The target was a bacterial DUF433 domain-containing protein.

Target sequence: MKLEDYFDFLSEDDIRIKGTRVGIETVLYDYIHRQRSPETIASTYPSLTLEQVYATILYYLHNKEAVSKYLSEWLEWGREVRKQQETDPSPLRQKLRKVKAEKTSQRRTA

Starting minibinder sequence: MIEQLMEIMLDLAYDLAKKYGITPSKATALFFQEVDEIMPEEDDEDVYEIFYLIFEKMREIFEELR

Here is the predicted structure of the unmutated complex.
Amino acid sequence: MKLEDYFDFLSEDDIRIKGTRVGIETVLYDYIHRQRSPETIASTYPSLTLEQVYATILYYLHNKEAVSKYLSEWLEWGREVRKQQETDPSPLRQKLRKVKAEKTSQRRTA
Amino acid sequence: MIEQLMEIMLDLAYDLAKKYGITPSKATALFFQEVDEIMPEEDDEDVYEIFYLIFEKMREIFEELR
């Protein structure tokens, strides 16, 4: 079994874990950005096996340049779209900002 | 608890992305960035409302991108 057999390469910006709707970015965001253990990731996403989680991490480690580019472009797209929304916030977006502010104030402990 | 809801919410984001012709991985970018910004706790009584608001914000964004 080859490592690439764990994935469906739908496009340059959409690599899915085979048999699931979960993209590699979901696993790798948790692993890299949130610093979650592979075991915690597998428990978070019931459609994934621990083997699939480790295969995704290994794929990242084996293809670091390409996967880092994939993740970087993935994050930048989200950041750019959200930045554009700040200039004309709807009532819904304003409510969400208030919820965020309340949670931030409540969590300033230690 | 929030971990227990994560795949459910990502499945809804996937379906929303497909409805608007947006690559599903892009929906997950927005979802994760919104969740991390708010950082809801497991015992928050309003956690379901927070996820509803995040989802509706994503729908508004996708409508504007169409």
């Amino acid at each position: 079994m080859k490592l690439e057999d764990y994935f469906d390469f739908l496009s340059e910006d959409d690599i899915r874990i085979k048999g699931t709707r979960v993209g590699i970015e979901t696993v790798l965001y948790d692993y890299i950005h949130r610093q979650r253990s592979p075991e915690t990731i597998a428990s978070t996403y019931p459609s994934l096996t621990l083997e699939q989680v480790y295969a995704t991490i290994l794929y990242y480690l084996h293809n670091k340049e390409a996967v880092s580019k994939y993740l970087s472009e993935w994050l930048e797209w989200g950041r750019e779209v959200r930045k554009q929304q700040e200039t004309d916030p709807s009532p819904l977006r304003q409510k969400l900002r208030k919820v965020k502010a309340e949670k931030t104030s409540q969590r300033r402990t230690a | 608890m929030i971990e227990q809801l994560m795949e459910i919410m990502l499945d809804l984001a996937y379906d929303l992305a497909k409805k608007y012709g947006i690559t599903p991985s892009k929906a997950t970018a927005l979802f994760f960035q919104e969740v991390d910004e708010i950082m809801p706790e497991e015992d928050d009584e309003d956690v379901y409302e927070i996820f509803y608001l995040i989802f509706e914000k994503m729908r508004e964004i996708f409508e504007e991108l169409r």

All structures and binding changes described here were computed from predicted interfaces, and none was measured.

The first mutant, L53F/E60L, altered binder helix 3. L53 lay against target L92, K95 and L96, while E60 touched target L92, hydrogen-bonded to S90 and paired with R93. Predicted binding was unchanged, and the starting design was retained. F53 contacted target L92 and V99, but L60 only grazed Q85 and L92, so gains and losses may have cancelled.

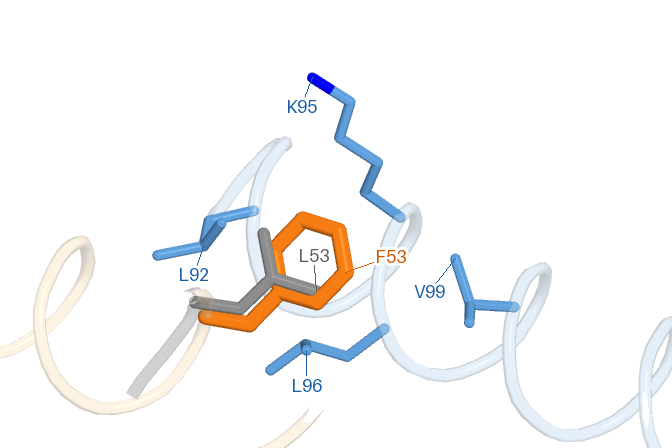
L53F with target L92, K95, L96 and V99, showing the old side chain in gray, the new one in orange and target residues in blue. Each close-up shows one of several predicted models, with close polar atoms joined by dashes; the text goes by what most predictions agree on, which may be fewer bonds.

I50→L changed a helix 3 residue resting on target V99. The mutant ranked level with the starting design and was set aside. Leucine kept the contact, suggesting that either aliphatic shape suited this spot.

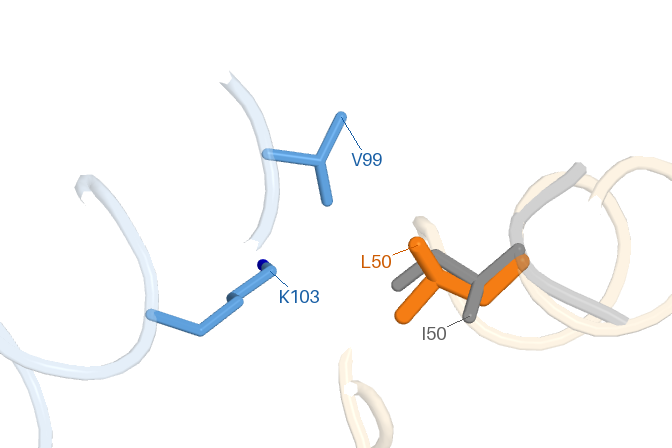
I50L with target V99 and K103.

E56→D shortened a helix 3 side chain that touched target L92. The prediction was essentially the same, and the edit was dropped. Aspartate still reached L92, so the extra length apparently added little.

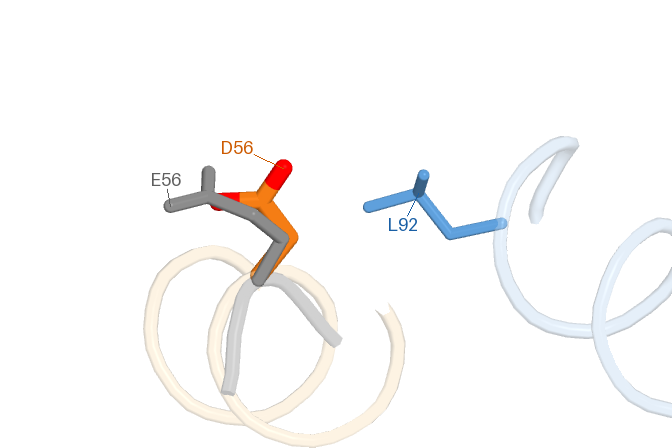
E56D with target L92.

L53→E put a charge in place of the leucine lying against target L92, K95 and L96. This mutant came out ahead in the prediction and became the best design so far. E53 still touched target L92, and added a hydrogen bond to S90 and a salt bridge to R93. Nearby, binder E37 gained a salt bridge to target R97, and the M39 backbone bonded to target K100. Glutamate probably suited this partly hydrophobic, basic surface by offering both a short carbon chain and a negative tip.

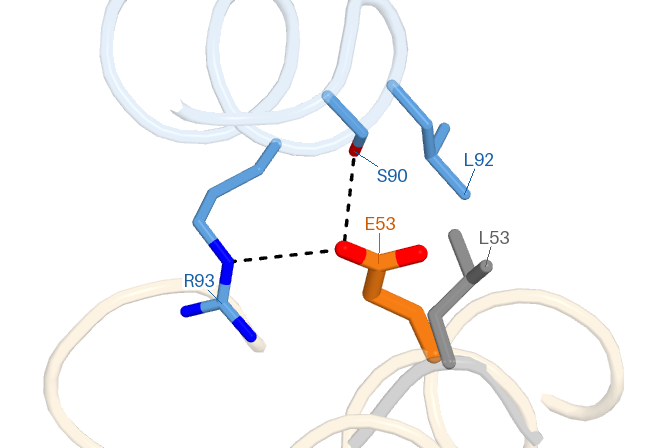
L53E with target S90, L92 and R93, the old binder superimposed on the new pose.

In helix 2, E34→I replaced a glutamate that formed salt bridges with target R82 and R93. Predicted binding was reduced, and E34 stayed. Isoleucine merely brushed R82, and the bridge from binder E37 to target R97 also disappeared. These arginines appeared to need an acidic partner.

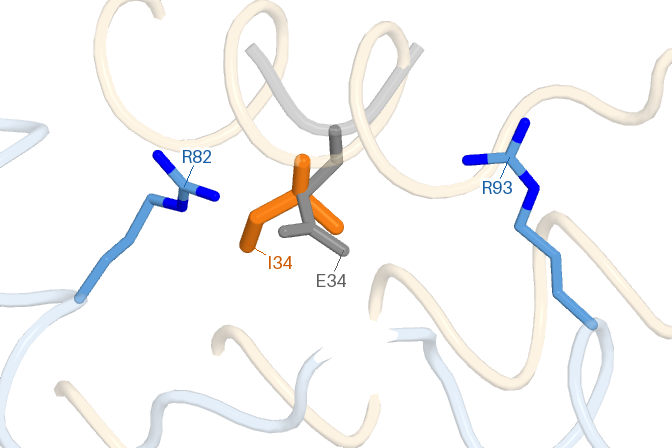
E34I with target R82 and R93.

D15→N/D36→F replaced two aspartates. D15, in helix 1, paired with target R21. D36, in helix 2, hydrogen-bonded to target Y29 and H33, formed a salt bridge with R34, and bonded to K100 through its backbone. The mutant ranked far lower and was discarded. It could not be placed reliably on the target, so its contacts were unknown. Phenylalanine could not have reproduced the polar bonds of the D36 side chain, a plausible cause, although the pair did not separate the edits.

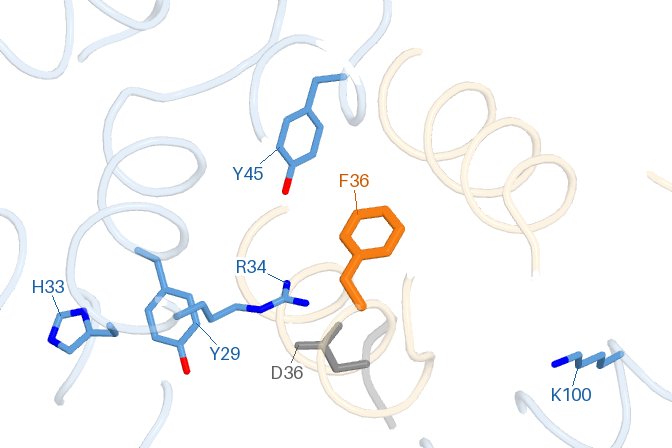
D36F with target Y29, H33, R34, Y45 and K100.

T28→R/L30→I changed helix 2, where T28 hydrogen-bonded to target W74 and L30 lay across target W77, G78, V81 and R82. By the score, the mutant was greatly inferior, and it was not kept. R28 formed salt bridges with target D14 and E25 but approached the like-charged R16, while I30 retained W77 and R82. Binder D15 and D36 lost their bridges to target R21 and R34. The bulky arginine may have disturbed the fit, though neither edit was tested alone.

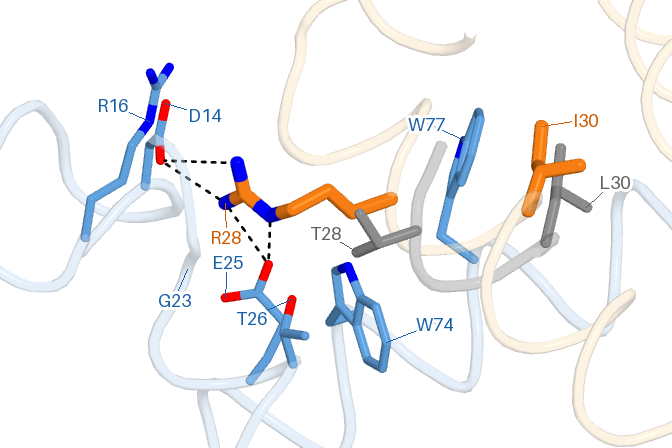
T28R and L30I with target D14, R16, G23, E25, T26, W74 and W77.

D15→W removed the helix 1 aspartate paired with target R21. Predicted binding held steady, and the edit was not adopted. Tryptophan found no consistent partner on the target. This salt bridge therefore seemed dispensable, which pointed toward D36→F as the likelier cause of the earlier D15→N/D36→F result.

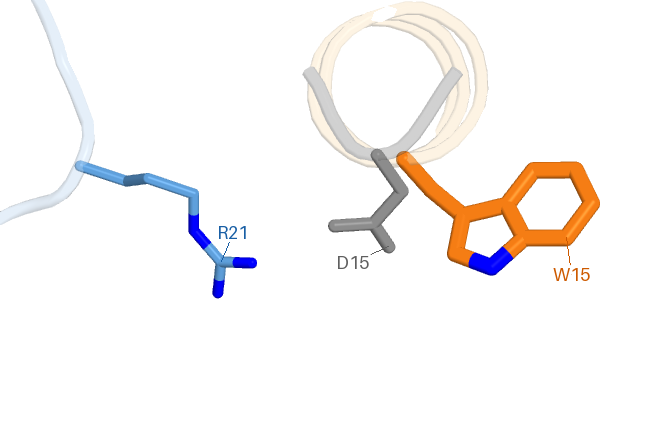
D15W with target R21.

L10→I altered a helix 1 leucine that, in the best design so far, leaned on target T26. The mutant came out behind in the prediction, so leucine remained. I10 made only faint contact with target T26 and Y45. Isoleucine branches closer to the backbone and probably filled the space less well.

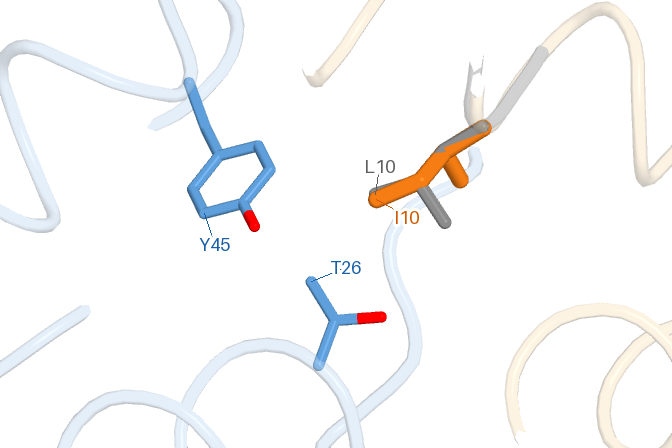
L10I with target T26 and Y45.

L10→F placed an aromatic ring at the same contact with target T26. Predicted binding was sharply reduced, and the edit was rejected. No dependable bound arrangement emerged, leaving the cause uncertain. Together with the isoleucine result, this suggested a site sensitive to both shape and size.

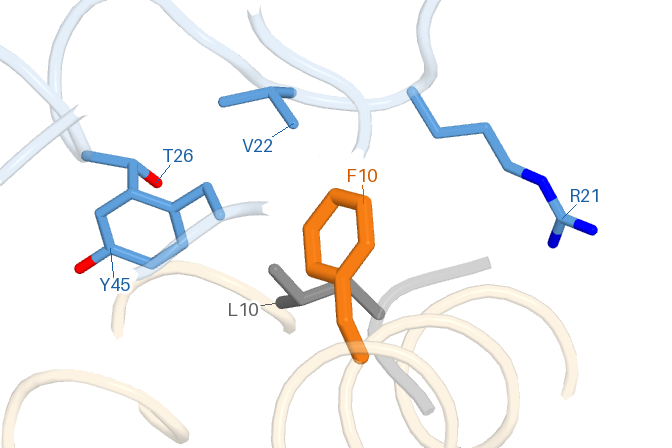
L10F with target R21, V22, T26 and Y45.

E7→V changed a helix 1 glutamate that lay along target Y45 and P46 and hydrogen-bonded to the side chain and backbone of S47. The mutant ranked lower and was not carried forward. Valine touched target T44 and Y45 but could not bond to S47, and binder M6 lost contact with T44. This target loop seemed to favor a longer side chain able to accept hydrogen bonds.

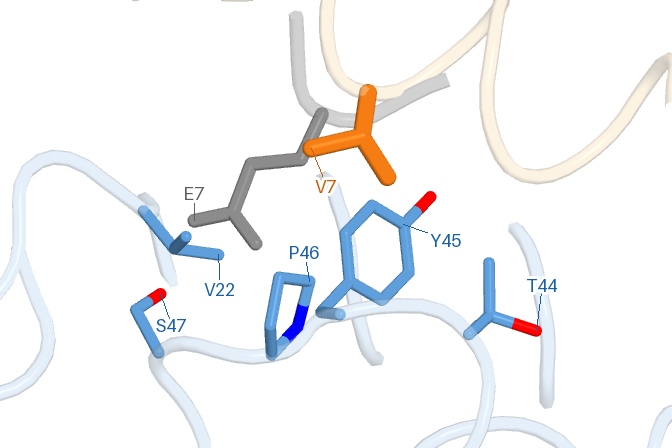
E7V with target V22, T44, Y45, P46 and S47.

T28→S removed a methyl group from the helix 2 residue hydrogen-bonded to target W74. Predicted binding improved, and the edit joined L53→E in the best design so far. Serine kept the W74 bond and added one to target E25, while binder M6 gained contact with target Y45. A smaller residue may have positioned its hydroxyl more freely, consistent with the poor showing of the mutant containing R28.

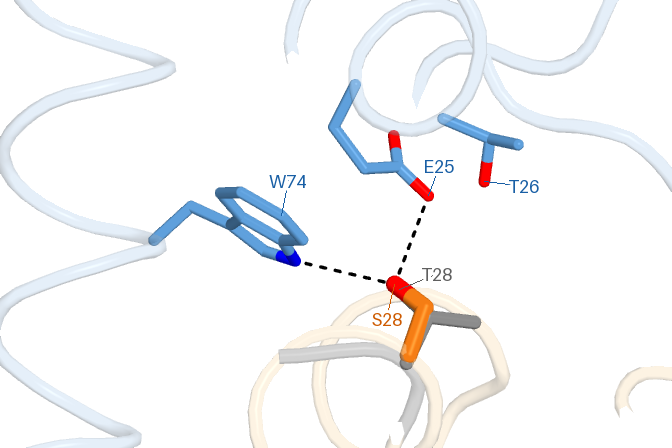
T28S with target E25, T26 and W74.

D11→E lengthened a helix 1 aspartate that formed a salt bridge with target R21. The mutant was neither superior nor inferior by the score, and D11 stayed. Glutamate scarcely reached R21, again suggesting that an individual bridge to this arginine mattered little.

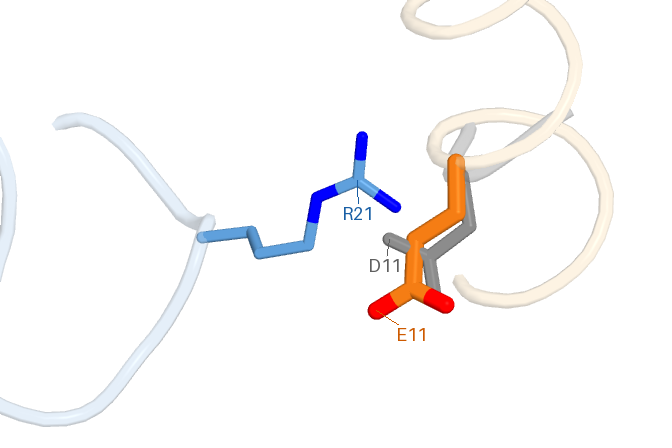
D11E with target R21.

K26→L/E37→R altered helix 2, where K26 rested on target W77 and E37 paired with target R82, R93 and R97. This mutant fell far behind in the prediction and was dropped. L26 still touched W77, but R37 lost the salt bridges and sat near the positive R82. The binder shifted, and its L30 and Q33 lost contacts with R82. Repulsion was a likely contributor, although the edits were not separated here.

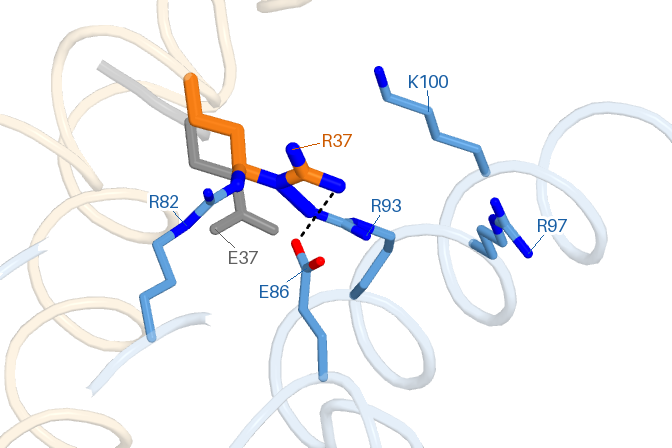
E37R with target R82, E86, R93, R97 and K100.

L30→R/E53→D changed the helix 2 leucine covering target W77, G78, V81 and R82, along with the helix 3 glutamate that touched target L96 and paired with R93. It ranked much lower, and neither edit was kept. R30 bonded to the backbone of target G78 but lost W77 and brought a positive charge beside R82, which no longer paired with binder E34. D53 held the R93 bridge and bonded to target S90, but no longer reached L96. Either the repulsion or the lost hydrophobic contact could have been responsible.

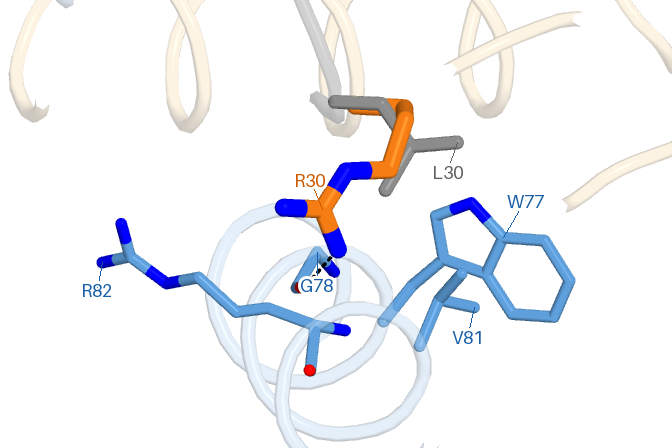
L30R with target W77, G78, V81 and R82.

E37→K reversed, on its own, the charge facing target R82, R93 and R97. Predicted binding was greatly reduced, so glutamate was retained. Lysine paired with target E86 but lay close to R82, and the backbone bonds from binder D36 and M39 to target K100 were lost. This single edit supported the inference that the arginine cluster strongly favored a negative charge at position 37.

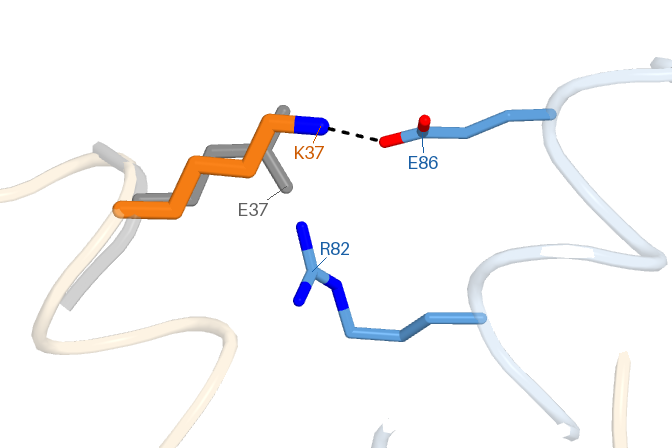
E37K with target R82 and E86, the old binder superimposed on the new pose.

I38→Y enlarged a residue at the end of helix 2 that touched target L96. The ranking did not move appreciably, and I38 stayed. Tyrosine contacted target R93 as well as L96, but binder D36 lost its bonds to target H33 and K100, perhaps offsetting the gain.

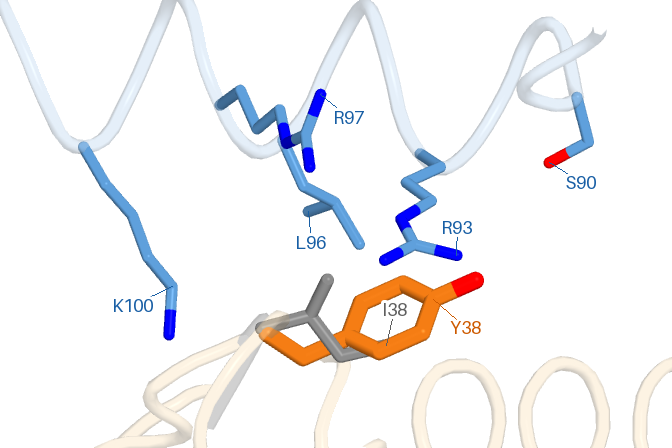
I38Y with target S90, R93, L96, R97 and K100.

K18→E/L30→I combined an edit in helix 1, where K18 had no consistent target contact, with one at the leucine spanning target W77, G78, V81 and R82. The mutant was superior by the score and became the best design so far. E18 only skimmed target R21, and I30 kept W77, V81 and R82. Binder P24 and S25 gained contacts with target R16 and E25, respectively, while Y14 lost hydrogen bonds to the target. The contacts did not clearly explain the gain, and neither edit could be credited alone. Isoleucine was evidently tolerated, making R28 the likelier problem in T28→R/L30→I.

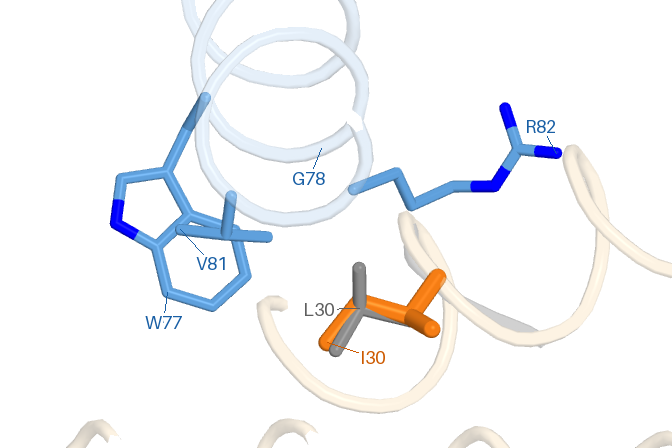
L30I with target W77, G78, V81 and R82.

K26→R/E34→R changed the helix 2 lysine lying on target W77 and the glutamate paired with target R82 and R93. The mutant came out far behind in the prediction and was discarded. R26 stayed against W77, whereas the new arginine at binder position 34 met the like charge of target R82, and the binder shifted. Given the earlier E34→I result, loss of the acid compounded by repulsion was the likelier cause, although K26→R was not tested alone.

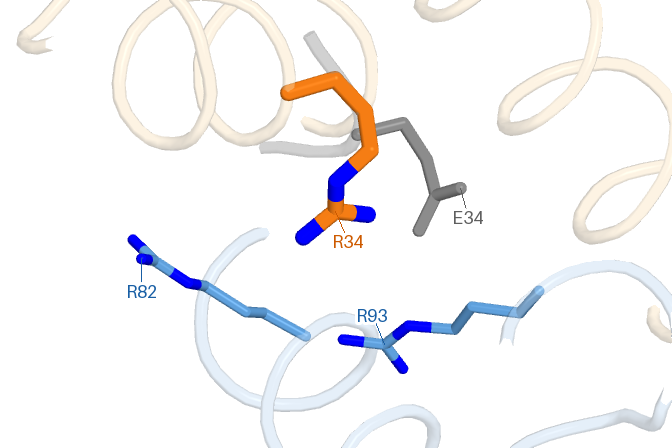
E34R with target R82 and R93.

The best design overall carried K18→E/T28→S/L30→I/L53→E. It ranked far higher than the starting design, and its interface was predicted with confidence.

Final minibinder sequence: MIEQLMEIMLDLAYDLAEKYGITPSKASAIFFQEVDEIMPEEDDEDVYEIFYEIFEKMREIFEELR

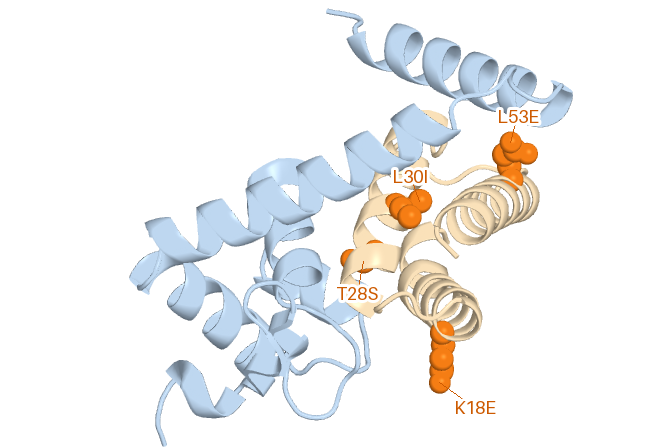
The final complex, with the target in pale blue, the binder in pale orange and side chains that differ from the start as orange spheres.

Overall, the predictions favored acidic residues facing target R82, R93 and R97: glutamate at binder positions 34 and 37, and at 53, where it also lay against target L92 and L96. They favored a small hydroxyl-bearing residue at 28 beside target W74, and an aliphatic residue at 30 across target W77 and V81. In helix 1, they preferred leucine at 10, near target T26 and Y45, and glutamate at 7 for bonding to target S47. Aspartate at 36, beside target Y29, appeared worth keeping, on less direct evidence. Binder F32 and Q33 also sat within the interface but were never varied.

The predictions disfavored positive charge near target R82, hydrophobic replacements for binder E7 or E34, isoleucine or phenylalanine at 10, and probably bulky residues at 28 and 36. The substitutions tried at binder positions 11, 15, 38, 50 and 56 left predicted binding essentially unchanged.